Side-chain replacements in a minibinder against a YueH-like protein

The target was a YueH-like protein from Anoxybacillus, or possibly one domain of it. Its binding site lay mainly on beta strands, with contributions from helices and loops, and mixed nonpolar and aromatic side chains with charged ones.

Target sequence: MSKMKIRKTCIHQDSTQQNVYIYENKKEQYIVVAIPYLEWSMHVTYDDFTHIESRLQQSLANVLDEQYVRPLAMKLAQWMREM

The binder was a 66-residue miniprotein with this starting sequence: QSNFAFLFNNGKGRAARRYYRLVIRFFELIYRRALAELGYEEEEEEIEVDVSELIDEEELEAVLRA

Modelled complex:
Amino acid sequence: MSKMKIRKTCIHQDSTQQNVYIYENKKEQYIVVAIPYLEWSMHVTYDDFTHIESRLQQSLANVLDEQYVRPLAMKLAQWMREM
Amino acid sequence: QSNFAFLFNNGKGRAARRYYRLVIRFFELIYRRALAELGYEEEEEEIEVDVSELIDEEELEAVLRA
Repeated sequence: MSKMKIRKTCIHQDSTQQNVYIYENKKEQYIVVAIPYLEWSMHVTYDDFTHIESRLQQSLANVLDEQYVRPLAMKLAQWMREM
Repeated sequence: QSNFAFLFNNGKGRAARRYYRLVIRFFELIYRRALAELGYEEEEEEIEVDVSELIDEEELEAVLRA
């Protein structure tokens, strides 16, 4: 029922790869994404999926410089769709 | 989670940092157990686990709903 995928990505140019945790609870219909390197997580319902890229950008802008926000947000959105 | 709007709009404050740390602590515990119990290596680009096999989901759900 509940599943987690752990993925890896560089967040800054030339940074080491960092763990990205994507947890899905299909029964309660939500996803939580967490990135320890950024001390950041986000709880998303299925209703928010249509606007997920912009919501990720808005949240990530709180913890990450603008130039890195959109590339990471697009990657996270793709991984969330692959769950 | 009843605090959904709070989580979207709150990247700061003591409660928000405590929530992020608790979530991250549980997710890293799941990862460490996957490495130890399921034979994954740290270099793996993607790992998938059934969470109920590795932790008490009631404790995790309580954190995620707080």

All structures and binding outcomes described here were computed, and none was measured in the laboratory. A script chose each replacement and applied it to the current lead, the best design up to that point, against which the mutant was then judged.

1. Val49Tyr altered a residue on the binder's strand that lay against target Met4 and shared a backbone hydrogen bond with it. Following this replacement, the binder was predicted to bind far more weakly. The complex could not be modelled with confidence, so no new contacts could be assigned. The aromatic ring may have been too bulky for the place where the two strands met.

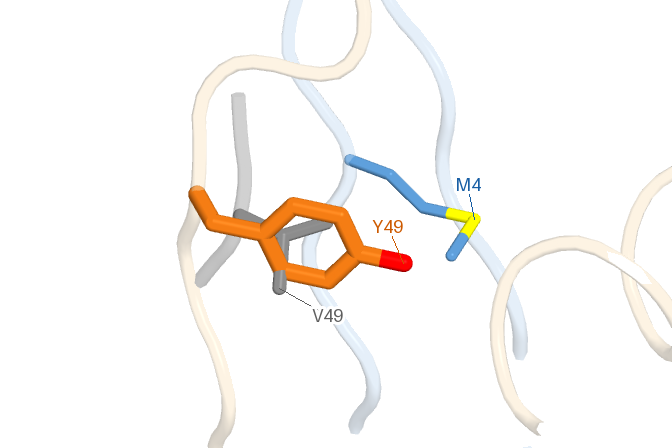
Val49Tyr beside target Met4, with the old side chain in gray, the new one in orange and the target residue in blue. Here and below, any dashes link polar atoms that lie close in one sampled model; some don't hold up in repeat predictions, and the text doesn't count them.

2. Leu64Glu replaced a leucine in the binder's third helix that rested on target Tyr23, Tyr30 and Val32. The mutant showed reduced predicted binding. The glutamate found no lasting partner, and hydrogen bonds from binder Glu57 to target Ser2 and from binder Glu61 to target Asn25 disappeared. Burying a carboxylate means stripping away its water, a cost this largely nonpolar patch probably could not repay.

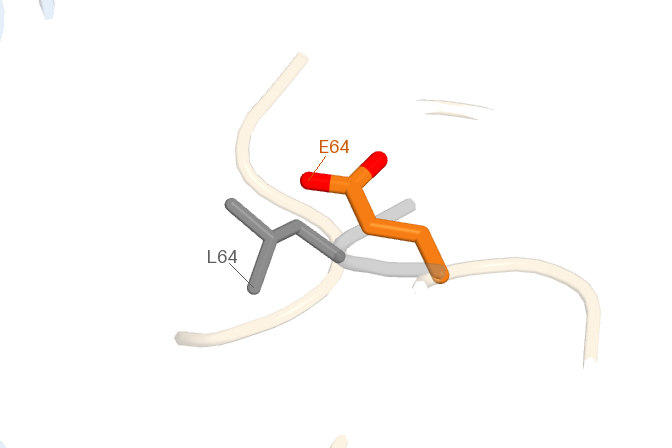
Leu64Glu, with the old binder superimposed on the new pose and no target residue near enough to draw.

3. Tyr31Val changed a residue in the binder's second helix that touched target Ile6 and Tyr21 and formed a hydrogen bond with target Lys8. The computed verdict was that it strongly destabilized binding. No reliable placement of the binder emerged. Valine lacks the reach, the ring and the hydroxyl of tyrosine, and any of these losses might have mattered.

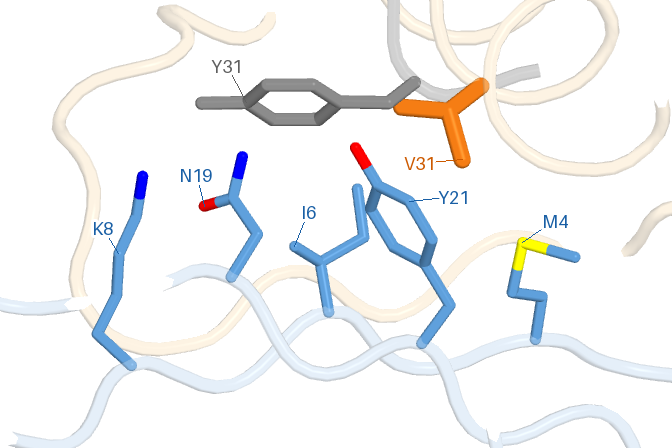
Tyr31Val with target Met4, Ile6, Lys8, Asn19 and Tyr21.

4. Glu46Asp shortened a binder strand residue that formed salt bridges with target Lys5 and Arg7 and lay along the latter. After the replacement, the binder was predicted to hold the target about as tightly as the current lead did. Aspartate kept both interactions with Arg7 but lost Lys5, while binder Glu45 gained contact with target Lys8 and a hydrogen bond to target Gln17. The Lys5 bridge was apparently dispensable. The starting design remained the current lead.

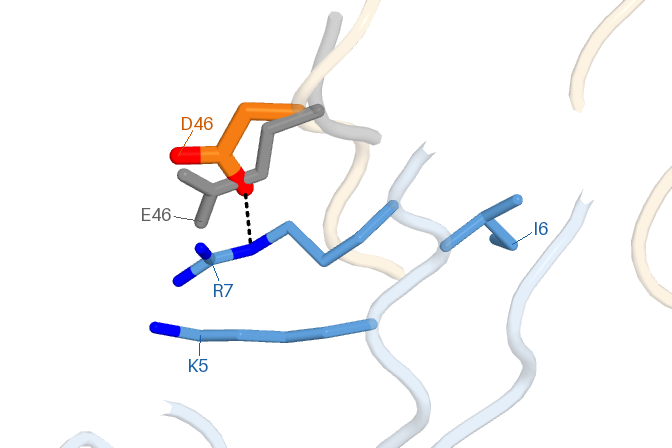
Glu46Asp with target Lys5, Ile6 and Arg7.

5. Tyr20Arg exchanged a ring in the binder's second helix that leaned on target Glu39 and Ser41. By prediction, the replacement likely favored complex formation, and this mutant became the current lead. Arginine only grazed those two residues. Elsewhere, binder Ala5 reached target His43 and binder Asn9 reached target Met42, while binder Val51 lost contact with target Met4. A positive charge near the acidic Glu39 may have helped, although the new arginine formed no salt bridge.

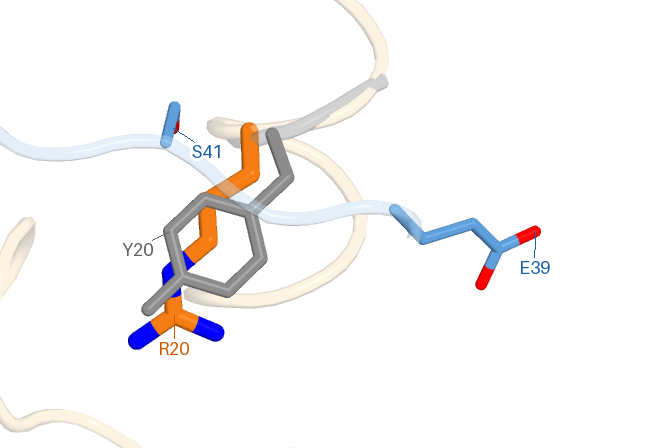
Tyr20Arg with target Glu39 and Ser41.

6. Phe27Val altered a residue in the binder's second helix that sat among target Met4, Tyr21, Tyr23, Val32 and Ala34. Following the change, modelled binding was far weaker. Valine reached only Tyr21, and backbone hydrogen bonds from binder Glu42 to target Lys8 and from binder Ile47 to target Ile6 were lost. New contacts, including a salt bridge between binder Glu43 and target Lys8, did not compensate. The small side chain probably left the hydrophobic patch underfilled and let the binder shift.

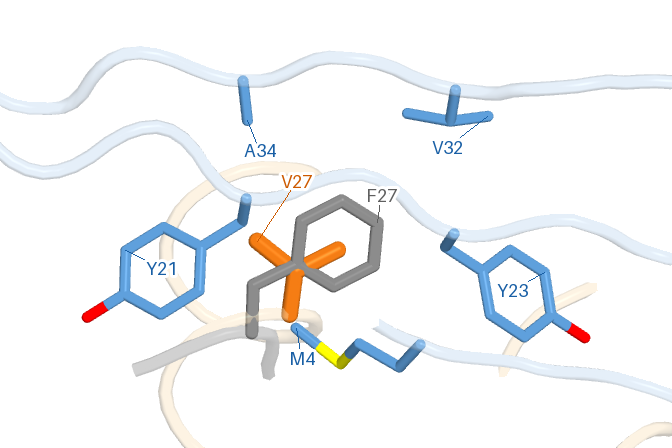
Phe27Val with target Met4, Tyr21, Tyr23, Val32 and Ala34.

7. Val49Ile added one carbon to the binder valine that adjoined target Met4. This mutant showed reduced binding in the prediction. The backbone hydrogen bond survived, but the side chain now met target Ile6 in place of Met4. Even a modest enlargement seemed to spoil the fit at this position.

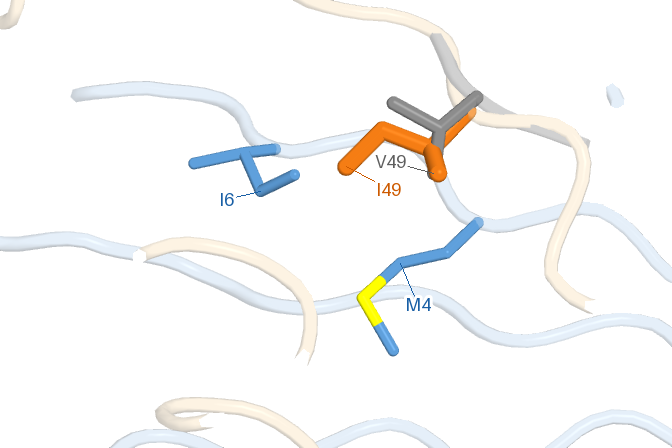
Val49Ile with target Met4 and Ile6.

8. Glu45Leu replaced a binder loop residue that only brushed target Ile6, Arg7, Lys8 and Gln17. The change was computed to be neutral for binding and was not retained. Leucine settled against Lys8, but a nonpolar contact with a flexible lysine at the margin of the site was presumably worth little.

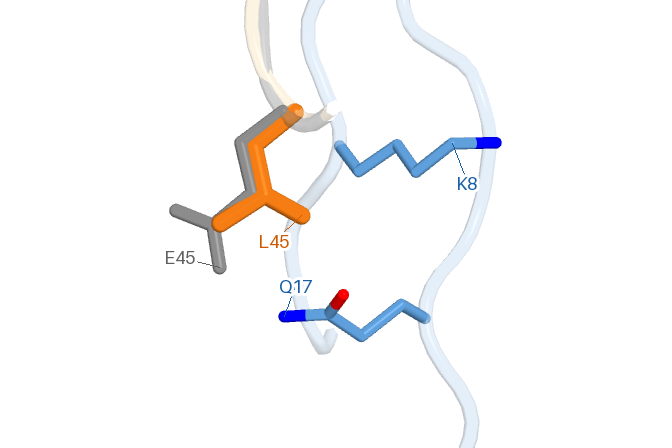
Glu45Leu with target Lys8 and Gln17.

9. Ile30Leu moved the branch point of a side chain in the binder's second helix that touched target Met4. After this replacement, the binder was expected to hold the target more loosely than the current lead did. Leucine still reached Met4, but binder Val49 no longer lay against that methionine, and binder Leu64 parted from target Val32. Because the two side chains are isomers, shape was a likelier cause than size.

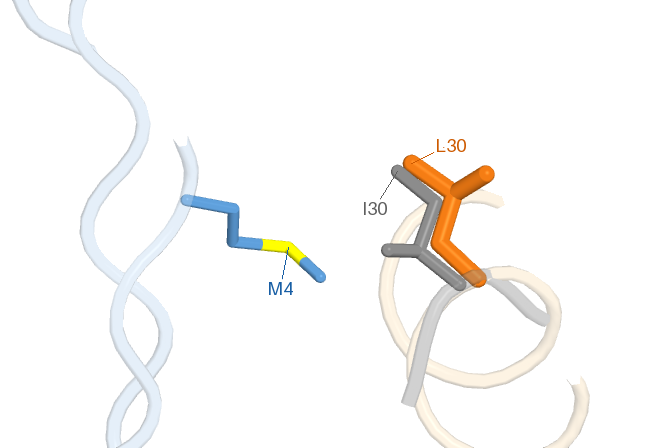
Ile30Leu with target Met4.

10. Glu57Asp shortened a residue in the binder's third helix that was hydrogen bonded to target Ser2. In the model, it likely disfavored complex formation. Aspartate made no persistent contact, and packing was lost between binder Val49 and target Met4 and between binder Leu64 and target Val32. With the charge unchanged, insufficient reach was the simplest explanation.

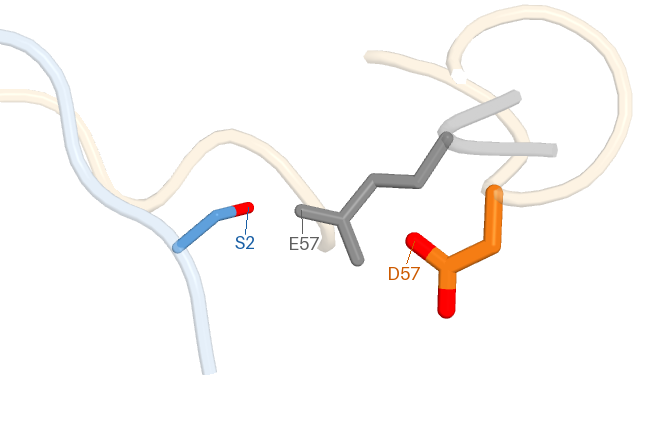
Glu57Asp with target Ser2.

11. Val49Trp put an indole ring in place of the binder valine paired with target Met4. Following the replacement, the binder was predicted to bind much more weakly. Tryptophan kept the backbone hydrogen bond and touched target Met4 and Ile6, while binder Ala5 lost target His43. These contacts alone did not explain so large a decline, but crowding would fit the results with tyrosine and isoleucine.

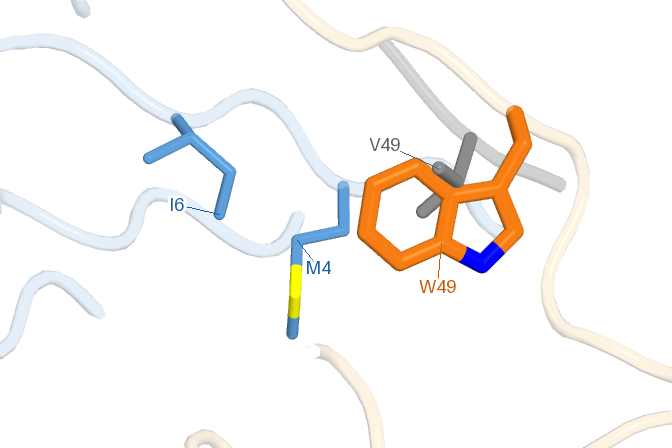
Val49Trp with target Met4 and Ile6.

12. Val49Tyr was made again at the valine beside target Met4, this time in a binder carrying Arg20. The mutant showed greatly reduced predicted binding. The backbone hydrogen bond persisted, but the ring found no target surface to rest on, and binder Leu64 lost target Tyr23. Similar results in both backgrounds suggested that the position itself tolerated bulk poorly.

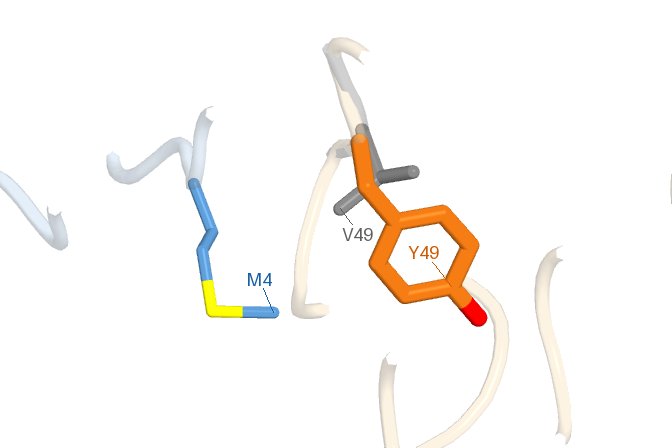
Val49Tyr with target Met4.

13. Glu44Tyr changed a binder loop residue that had only glancing contact with target Lys8. The predicted effect on binding was neutral, and glutamate was kept. Tyrosine engaged Lys8 no more closely, so this position probably lay too far out for either a charge or a ring to count.

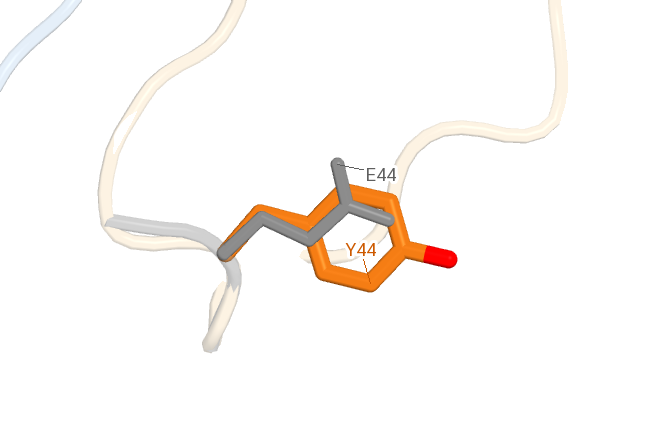
Glu44Tyr, with no target residue near enough to draw.

14. Asn9Thr altered a binder loop residue that touched target Met42 and His43 and was hydrogen bonded to the backbone of the latter. Afterward, the modelled binder held on about as tightly as the current lead, which stayed in place. Threonine retained only the Met42 contact. The lost hydrogen bond may have offered little advantage over bonding to water.

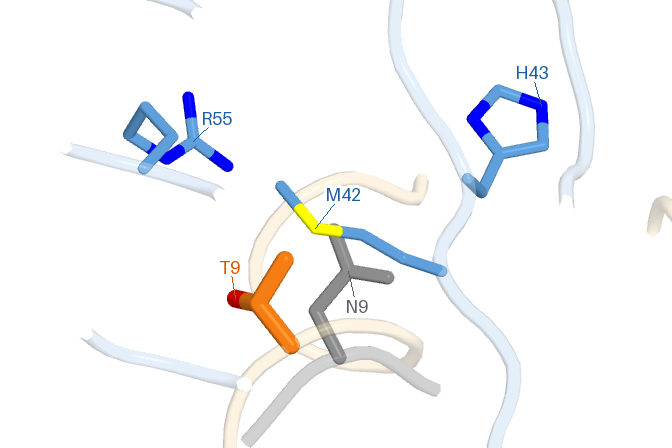
Asn9Thr with target Met42, His43 and Arg55.

15. Glu28Asp trimmed a side chain in the binder's second helix that lay against target Tyr21 and Pro36. By prediction, it likely left complex formation unaffected, and it was not carried forward. Aspartate gave up Pro36 but stayed against Tyr21 and added a hydrogen bond to it, while binder Val51 regained target Met4. The gains and the loss may have roughly cancelled.

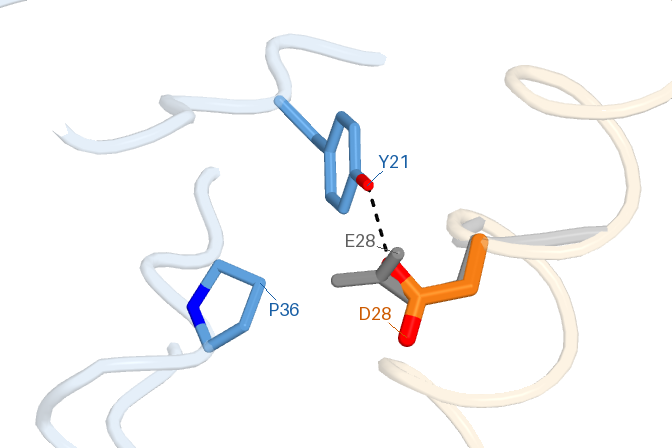
Glu28Asp with target Tyr21 and Pro36.

16. Glu46Val removed the charge from the binder residue that bridged target Lys5 and Arg7. Following this change, predicted binding was about as strong as before, and the current lead stood. Valine rested against Arg7 with neither salt bridge. Together with the aspartate mutant, this implied that the ion pairs contributed little overall, as is common where water competes for charged groups.

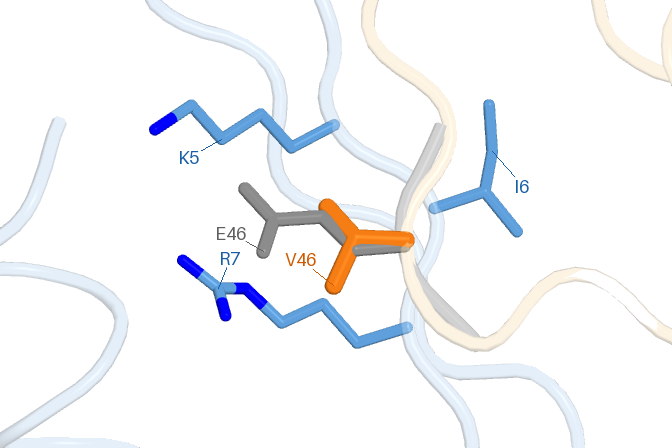
Glu46Val with target Lys5, Ile6 and Arg7.

17. Phe27Tyr added a hydroxyl to the binder ring surrounded by target Met4, Tyr21, Tyr23, Val32 and Ala34. The mutant showed sharply reduced computed binding. Tyrosine touched all the same residues, but binder Leu60 and Leu64 drew away from target Tyr23, and binder Val49 lost its packing with target Met4. The hydroxyl was probably costly to bury and may have displaced neighboring side chains.

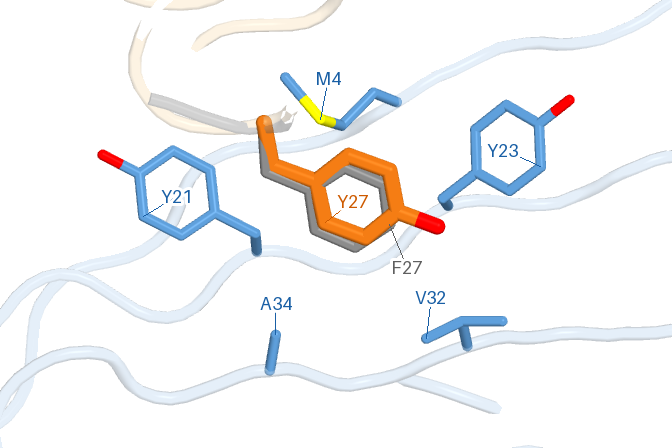
Phe27Tyr with target Met4, Tyr21, Tyr23, Val32 and Ala34.

18. Ser52Asn replaced a residue in the loop after the binder's strand that had no consistent contact with the target. The change was predicted to stabilize binding, and the mutant became the current lead. Asparagine likewise had no regular partner, and binder Val49 ceased to pack against target Met4, so the contacts did not explain the gain. An effect on the loop's conformation was one possibility.

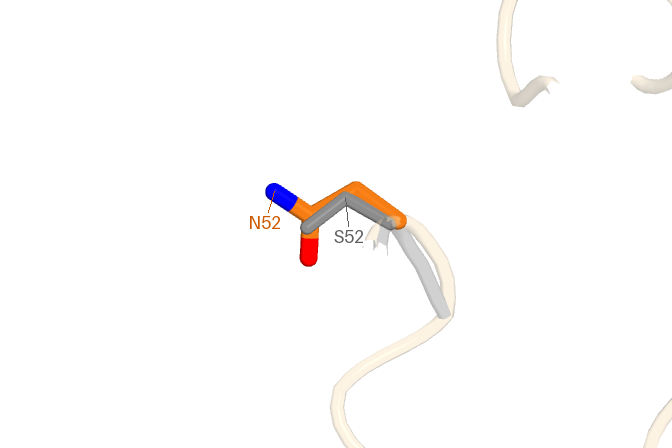
Ser52Asn, with no target residue near enough to draw.

19. Glu57Asp was repeated in the binder carrying Arg20 and Asn52, where the glutamate still formed its hydrogen bond with target Ser2. After the replacement, the predicted hold was looser than that of the current lead. Aspartate again lacked a stable partner. Binder Glu48 traded its salt bridge with target Lys3 for simple packing, binder Glu61 lost its hydrogen bond to target Asn25, and binder Leu64 left target Tyr30. The repeat supported the inference that length mattered here.

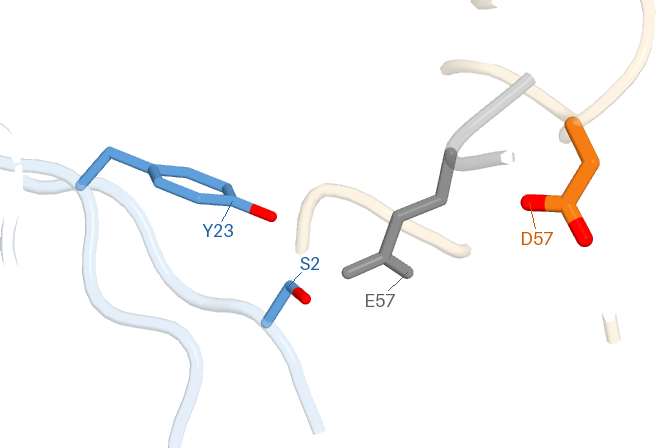
Glu57Asp with target Ser2 and Tyr23.

The best design overall was Tyr20Arg+Ser52Asn, which had a confidently modelled interface and was predicted to bind better than the starting design.

Final sequence: QSNFAFLFNNGKGRAARRYRRLVIRFFELIYRRALAELGYEEEEEEIEVDVNELIDEEELEAVLRA

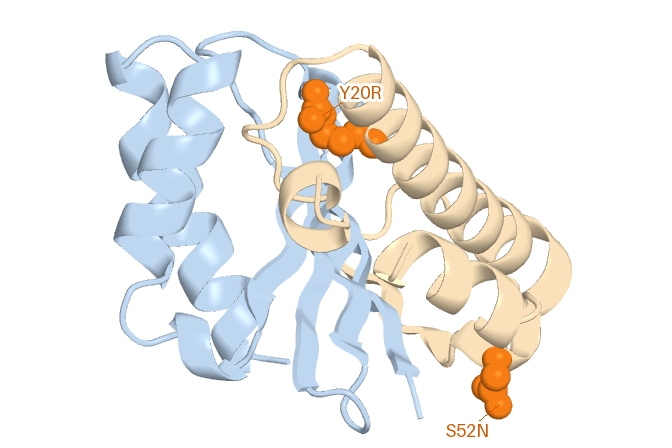
The whole final complex, with the target in pale blue, the binder in pale orange and the side chains of binder Arg20 and Asn52 as orange spheres.

Taken together, the predictions favored a closely fitted hydrophobic center beside a binder strand and loop whose backbone paired with target Ser2, Met4 and Ile6. On the binder, they favored phenylalanine at position 27, facing target Met4, Tyr21, Tyr23, Val32 and Ala34, supported by isoleucine at 30, tyrosine at 31, a compact valine at 49 and a nonpolar leucine at 64. Binder position 57 did better with glutamate, long enough to reach target Ser2.

The predicted gains came from outside that center: arginine at binder position 20, which finally lay against target Trp40 while binder Arg21 formed a salt bridge with target Glu39, and asparagine at binder position 52. Binder positions 9, 28, 44, 45 and 46 tolerated the replacements tried, without benefit. The changes to avoid in the binder, according to the predictions, were extra bulk at 49, a small side chain at 27 or 31, a hydroxyl on the ring at 27, altered branching at 30, a shorter acid at 57 and a negative charge at 64.